Interviewer: Which surface of the target does the binder cover?

Designer: A helix and a neighbouring strand, where hydrophobic side chains lie among charged ones. The target is an ATP-binding protein from Candidatus Woesearchaeota, possibly just one domain of it, and the binder is a nanobody. Every structure and binding outcome here is computed, not measured.

Interviewer: The target sequence is: METLHQKSPSKMEIFTAIQVCYELNEDNRKREFAGLIGAMKRLRLTKGIILTYDQEDELKIGGKPVVIKPVWKWLVECSHNQ

The starting nanobody is: QVQLVESGGGLVQPGGSLRLSCAASGIIFSTYSIGWYRQAPGKQRELVARSLDDGSTFYADSVKGRFTISRDNDKSTVYLQMNSLKPEDTAVYYCNIRNIDWETLDLDYSWGQGTQVTVSS

Numbering runs sequentially along each chain, with no antibody scheme. What happens in the first round, with the binder's Arg50 to Leu?

Designer: Arg50, in CDR2, forms a salt bridge with the target's Asp57 and lies against Leu59. Computed binding holds about level, so the start remains the working design. The leucine meets the target's Glu58, whose backbone gains a hydrogen bond from the binder's Arg98, perhaps offsetting the lost bridge.

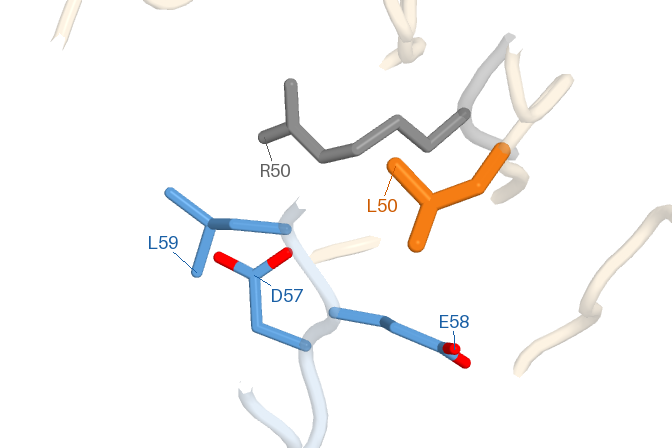
Arg50 to Leu near target Asp57, Glu58 and Leu59, with the old side chain gray, the new one orange and target residues blue. Only one of the repeated predictions is pictured each time, with dashes for its possible hydrogen bonds; the text goes by what most predictions agree on, which may be fewer bonds.

Interviewer: What about Trp102 to Phe, in CDR3?

Designer: The tryptophan spreads across the target's Ile37, Met40, Lys41, Ile61, Gly62 and Lys64, with a backbone hydrogen bond to Lys41. With phenylalanine, computed binding goes down, and the change is dropped. No reliable placement of the binder emerges. A single ring probably covers too little of this patch between helix and strand.

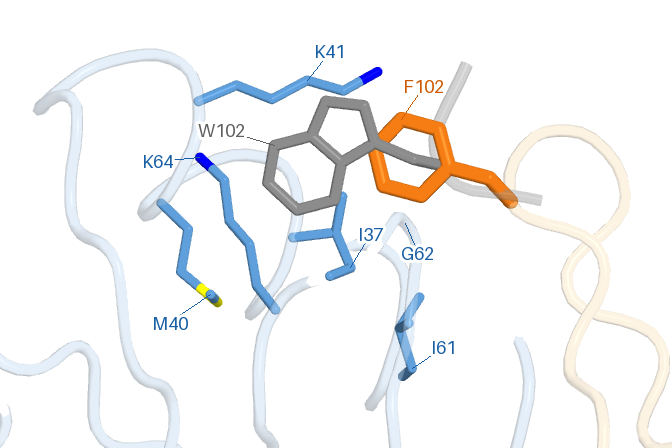
Trp102 to Phe among target Ile37, Met40, Lys41, Ile61, Gly62 and Lys64.

Interviewer: And Thr104 to Ser, in the same loop?

Designer: Thr104 has no lasting contact with the target. Computed binding goes up sharply, and Ser104 enters the working design. The serine makes no steady contact either, though the binder's Arg50 now nestles against the target's Asp57. The contacts don't explain so large a gain.

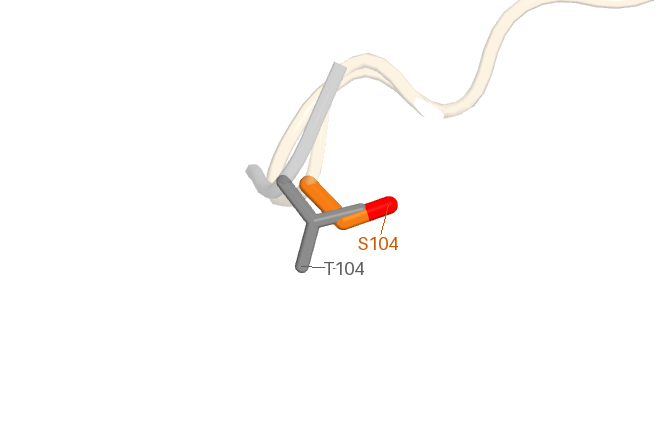
Thr104 to Ser, with no target residue near enough to draw.

Interviewer: How does it go with Thr31 to Ser and Ile100 to Leu together?

Designer: Thr31, in CDR1, makes no consistent contact, while Ile100, in CDR3, rests on the target's Phe33 and Ile61. The pair sends computed binding far down and is discarded. The binding arrangement becomes uncertain. Leucine branches farther from the backbone and may fit that hydrophobic spot poorly, but the serine could also be responsible.

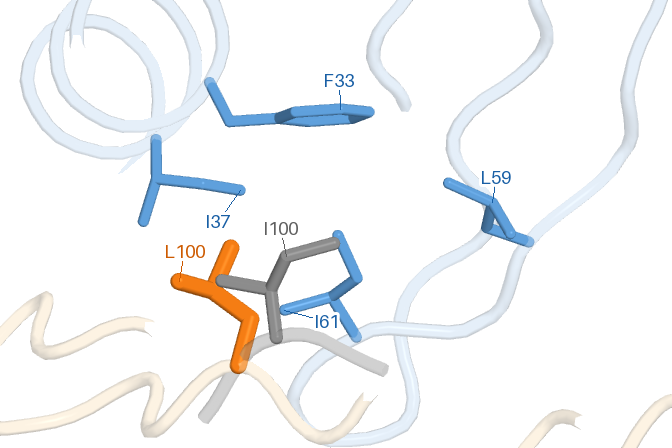
Ile100 to Leu beside target Phe33, Ile37, Leu59 and Ile61.

Interviewer: Take Leu52 to Asp with Asp54 to Val, both in CDR2.

Designer: Leu52 leans on the target's Leu59 and Lys60, and Asp54 forms a salt bridge with that lysine. Computed binding goes down steeply, so neither is kept. The binder has no dependable position. Putting charge against a leucine while removing a lysine's partner seems costly, though the effects can't be separated.

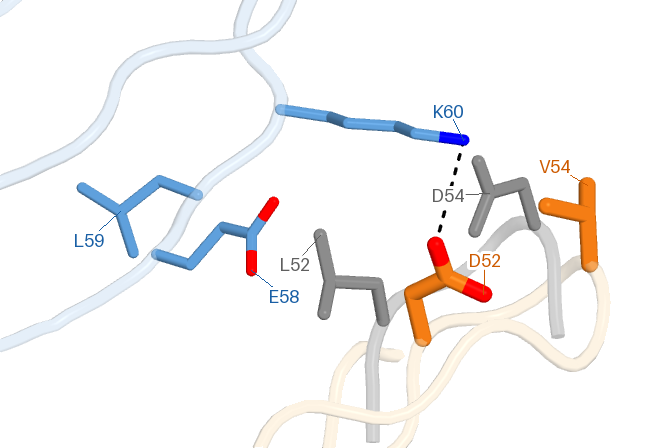
Leu52 to Asp and Asp54 to Val along target Glu58, Leu59 and Lys60.

Interviewer: What does Phe58 to Tyr do?

Designer: This CDR2 ring lies along the target's Glu56, Asp57 and Glu58. Computed binding goes down a long way, and phenylalanine stays. There is no trustworthy complex to inspect. The added hydroxyl might crowd the strand or be buried without a partner.

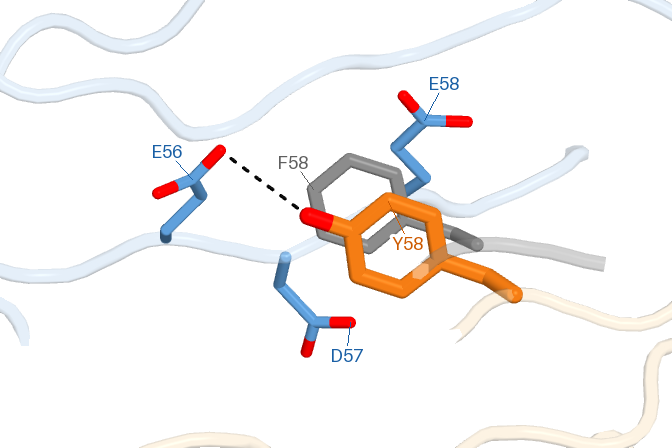
Phe58 to Tyr beside target Glu56, Asp57 and Glu58.

Interviewer: Suppose Ile100 to Val comes with Glu103 to Asp.

Designer: Ile100 sits against the target's Phe33 and Ile61, and Glu103, also in CDR3, only grazes Lys41. Here computed binding goes up, and both join the working design. Valine keeps those hydrophobic partners and adds Ile37, while aspartate still just brushes Lys41. The binder's Arg98 also reaches the target's Ile68, and its Leu107 reaches Phe33. Shorter side chains may let the loop settle closer, but neither change can be credited alone.

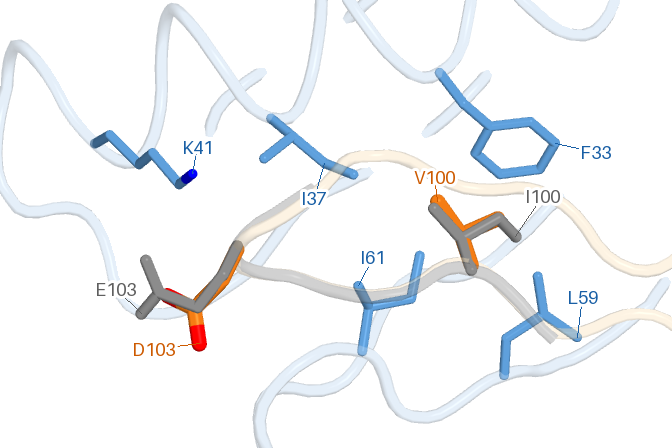
Ile100 to Val and Glu103 to Asp near target Phe33, Ile37, Lys41, Leu59 and Ile61.

Interviewer: Then what of Val100 to Met?

Designer: Valine is in contact with the target's Phe33, Ile37 and Ile61. Methionine takes computed binding down heavily and is set aside. The prediction settles on no clear arrangement. A long, flexible chain probably suits this space less well than a compact, branched one.

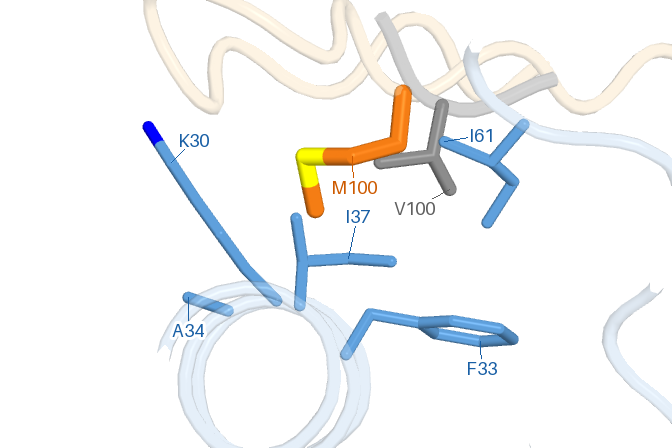
Val100 to Met near target Lys30, Phe33, Ala34, Ile37 and Ile61.

Interviewer: How about Arg98 to Leu plus Val100 to Asp?

Designer: Arg98, in CDR3, makes a salt bridge to the target's Asp57 and touches Leu59 and Ile68, while Val100 occupies its hydrophobic spot. Computed binding goes down, leaving the working design as it is. Leu98 only skims the target's Leu59 and Lys60. Asp100 keeps Ile61 and hydrogen-bonds to the Gly62 backbone, but loses Phe33 and Ile37. Framework contacts shift too, with the binder's Gln44 reaching the target's Glu23. Lost hydrophobic contact is a plausible cause, and either change could contribute.

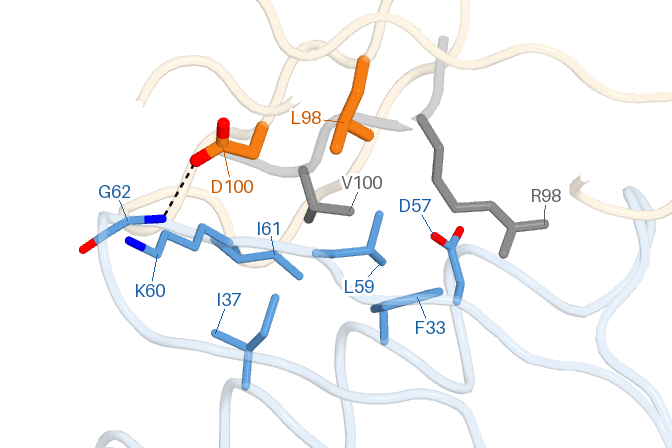
Arg98 to Leu and Val100 to Asp near target Phe33, Ile37, Asp57 and Leu59 through Gly62.

Interviewer: And Arg98 to Ile with Leu105 to Ile?

Designer: Arg98 has that same bridge to Asp57, and Leu105, further along CDR3, touches the target's Ala34 and Ile37. There is little movement in computed binding, and the pair isn't adopted. Ile105 keeps the same partners, and Ile98 meets the target's Phe33 and Leu59. The binder's Tyr109 gains a hydrogen bond to the target's Arg29, while its Leu107 leaves Phe33. The new contacts may roughly repay the lost bridge.

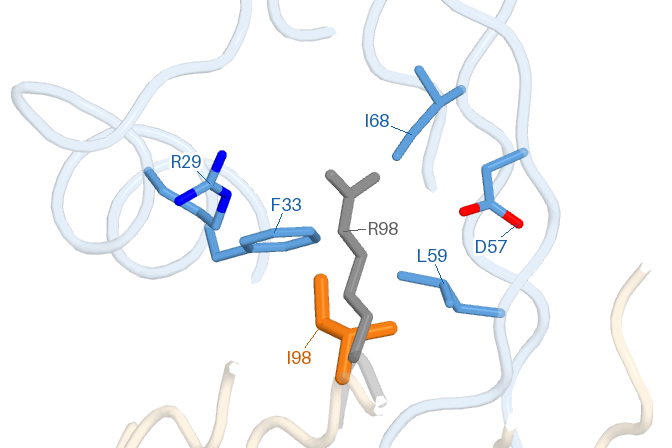
Arg98 to Ile near target Arg29, Phe33, Asp57, Leu59 and Ile68.

Interviewer: What comes of Val100 to Tyr?

Designer: Again the starting point is valine against the target's Phe33, Ile37 and Ile61. Down goes computed binding, by a wide margin, so valine remains. The binder can't be placed with any certainty. The ring is probably too bulky for the space.

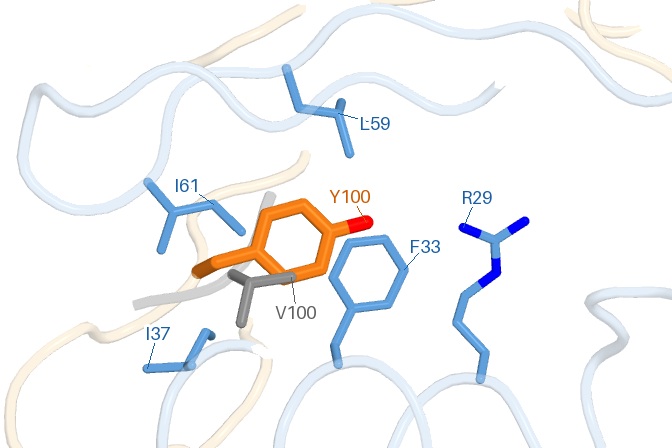
Val100 to Tyr near target Arg29, Phe33, Ile37, Leu59 and Ile61.

Interviewer: Next door, what about Asp101 to Glu?

Designer: The binder's Asp101 has only glancing contact with the target's Ile61. Computed binding goes down greatly, and the change is left behind. No convincing complex forms, and so faint a contact doesn't explain why. Aspartate might help shape the loop.

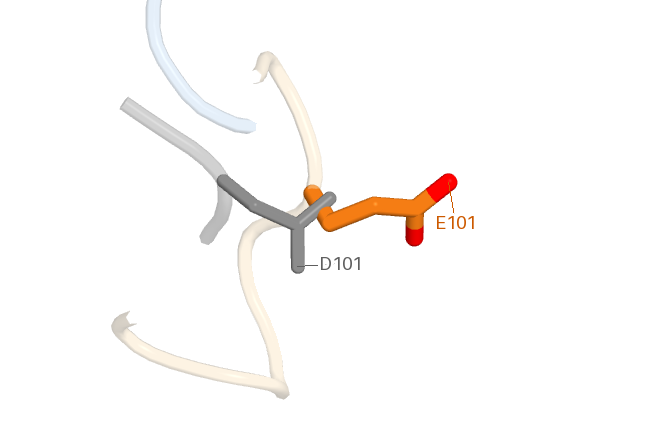
Asp101 to Glu, with no target residue within drawing range.

Interviewer: Back in CDR2, consider Leu52 to Lys and Asp53 to Glu.

Designer: Leu52 covers the target's Leu59 and Lys60, and Asp53 hardly reaches Lys60. The result is a large step down in computed binding, and both are rejected. The binder's position is unresolved. Lysine may be repelled by the target's Lys60. Both charged replacements for Leu52 accompany large losses, which suggests a hydrophobic preference, although neither comes alone.

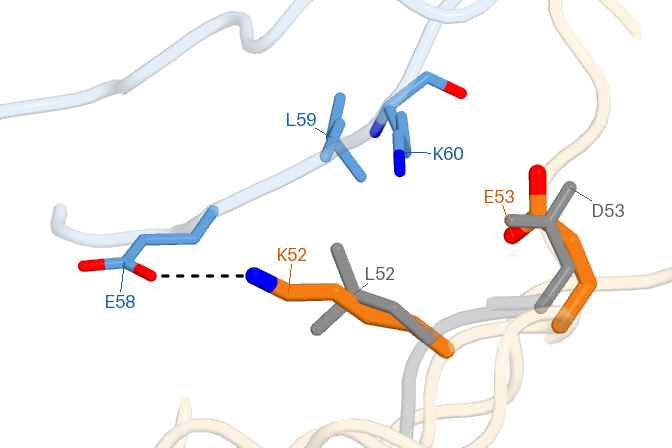
Leu52 to Lys and Asp53 to Glu beside target Glu58, Leu59 and Lys60.

Interviewer: Where does Trp102 to Thr lead?

Designer: Tryptophan spans the target's helix around Ile37 and strand around Ile61. Computed binding goes far down, so tryptophan is retained. The binder shifts, and threonine holds only a backbone-to-backbone hydrogen bond with the target's Gly62. The binder's Asp53 gains a salt bridge to Lys60, but its Arg98 loses the one to Asp57, and its Asp61 approaches the like-charged Glu56. The large ring system likely anchors the whole arrangement.

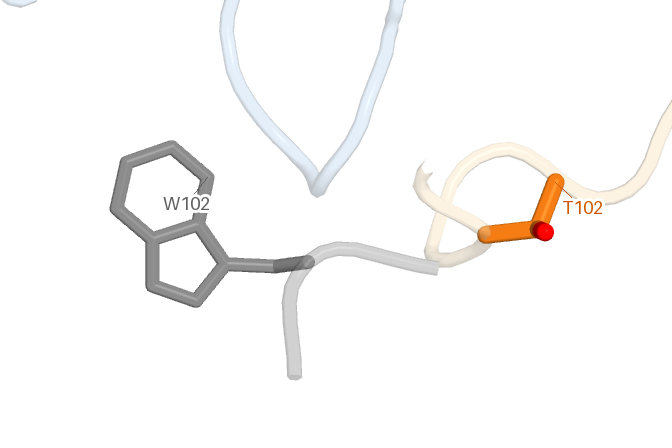
Trp102 to Thr, with the old binder laid onto the new pose and no target residue close enough to draw.

Interviewer: And Leu107 to Trp?

Designer: This CDR3 leucine touches the target's Arg29 and Phe33. With tryptophan, computed binding goes down, and leucine stays. The ring keeps both partners and adds Lys30, but the binder's Arg98 loses the target's Ile68. The extra bulk may disturb neighbouring contacts.

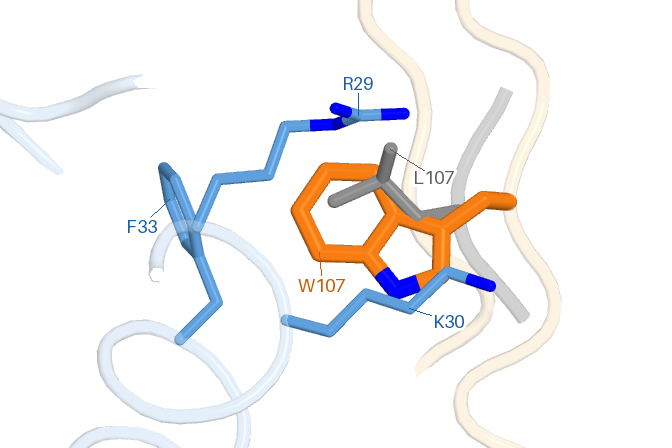
Leu107 to Trp beside target Arg29, Lys30 and Phe33.

Interviewer: What happens with Arg98 to Tyr?

Designer: Arg98 pairs with the target's Asp57 and lies against Leu59 and Ile68. Computed binding goes up, and tyrosine enters the working design. It gives up the salt bridge, keeps Leu59 and Ile68, and adds Phe33 and Arg29, hydrogen-bonding to the latter. The binder's Tyr109 also hydrogen-bonds to Arg29, while its Leu107 loses Phe33. A ring with a polar tip seems to suit this mixed site, and it removes a positive charge near the target's arginine.

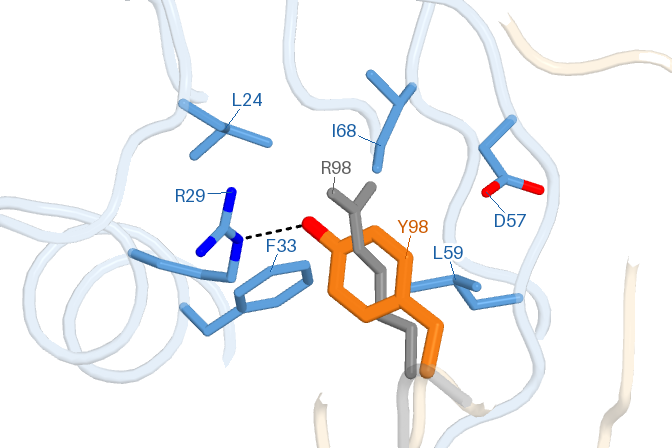
Arg98 to Tyr among target Leu24, Arg29, Phe33, Asp57, Leu59 and Ile68.

Interviewer: Which design is best overall?

Designer: That one, carrying Arg98 to Tyr, Ile100 to Val, Glu103 to Asp and Thr104 to Ser. Its computed binding is far above the start's, and its interface is predicted with confidence. The sequence is: QVQLVESGGGLVQPGGSLRLSCAASGIIFSTYSIGWYRQAPGKQRELVARSLDDGSTFYADSVKGRFTISRDNDKSTVYLQMNSLKPEDTAVYYCNIYNVDWDSLDLDYSWGQGTQVTVSS

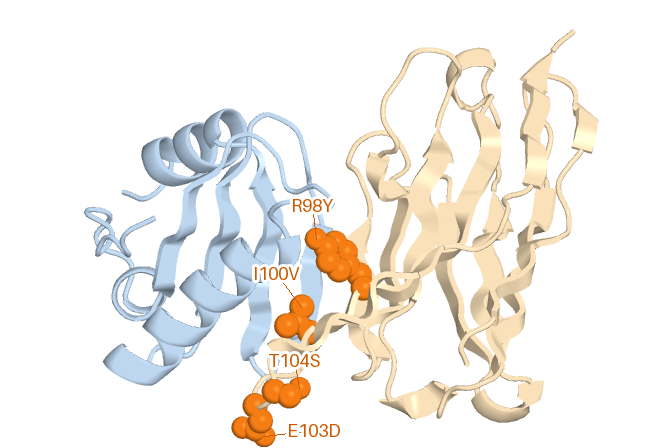
The whole final complex, with the target pale blue, the binder pale orange and side chains that differ from the start as orange spheres.

Interviewer: So what does this target want from a binder?

Designer: The predictions favor a CDR3 fitted to the hydrophobic surface between helix and strand. That means broad Trp102 over the target's Ile37, Met40 and Ile61, compact Val100 against Phe33 and Ile61, and Tyr98 reaching from Leu59 to Arg29, with leucine or isoleucine at 105. They also favor Ser104 and Asp101, for reasons the contacts leave open.

Along the target's strand, the favored design keeps hydrophobic Leu52 and Phe58, with Asp54 paired to Lys60 and Arg50 to Asp57, though leucine at 50 does about as well. In the framework, Tyr37 hydrogen-bonds to the target's Asp57 and Asp61 pairs with its Lys73, both untested by any change.

The predictions argue against shrinking the binder's Trp102, long or bulky side chains at 100, tryptophan at 107 and a hydroxyl on Phe58. Less certainly, since those changes come in pairs, they disfavor charge at 52 or 100.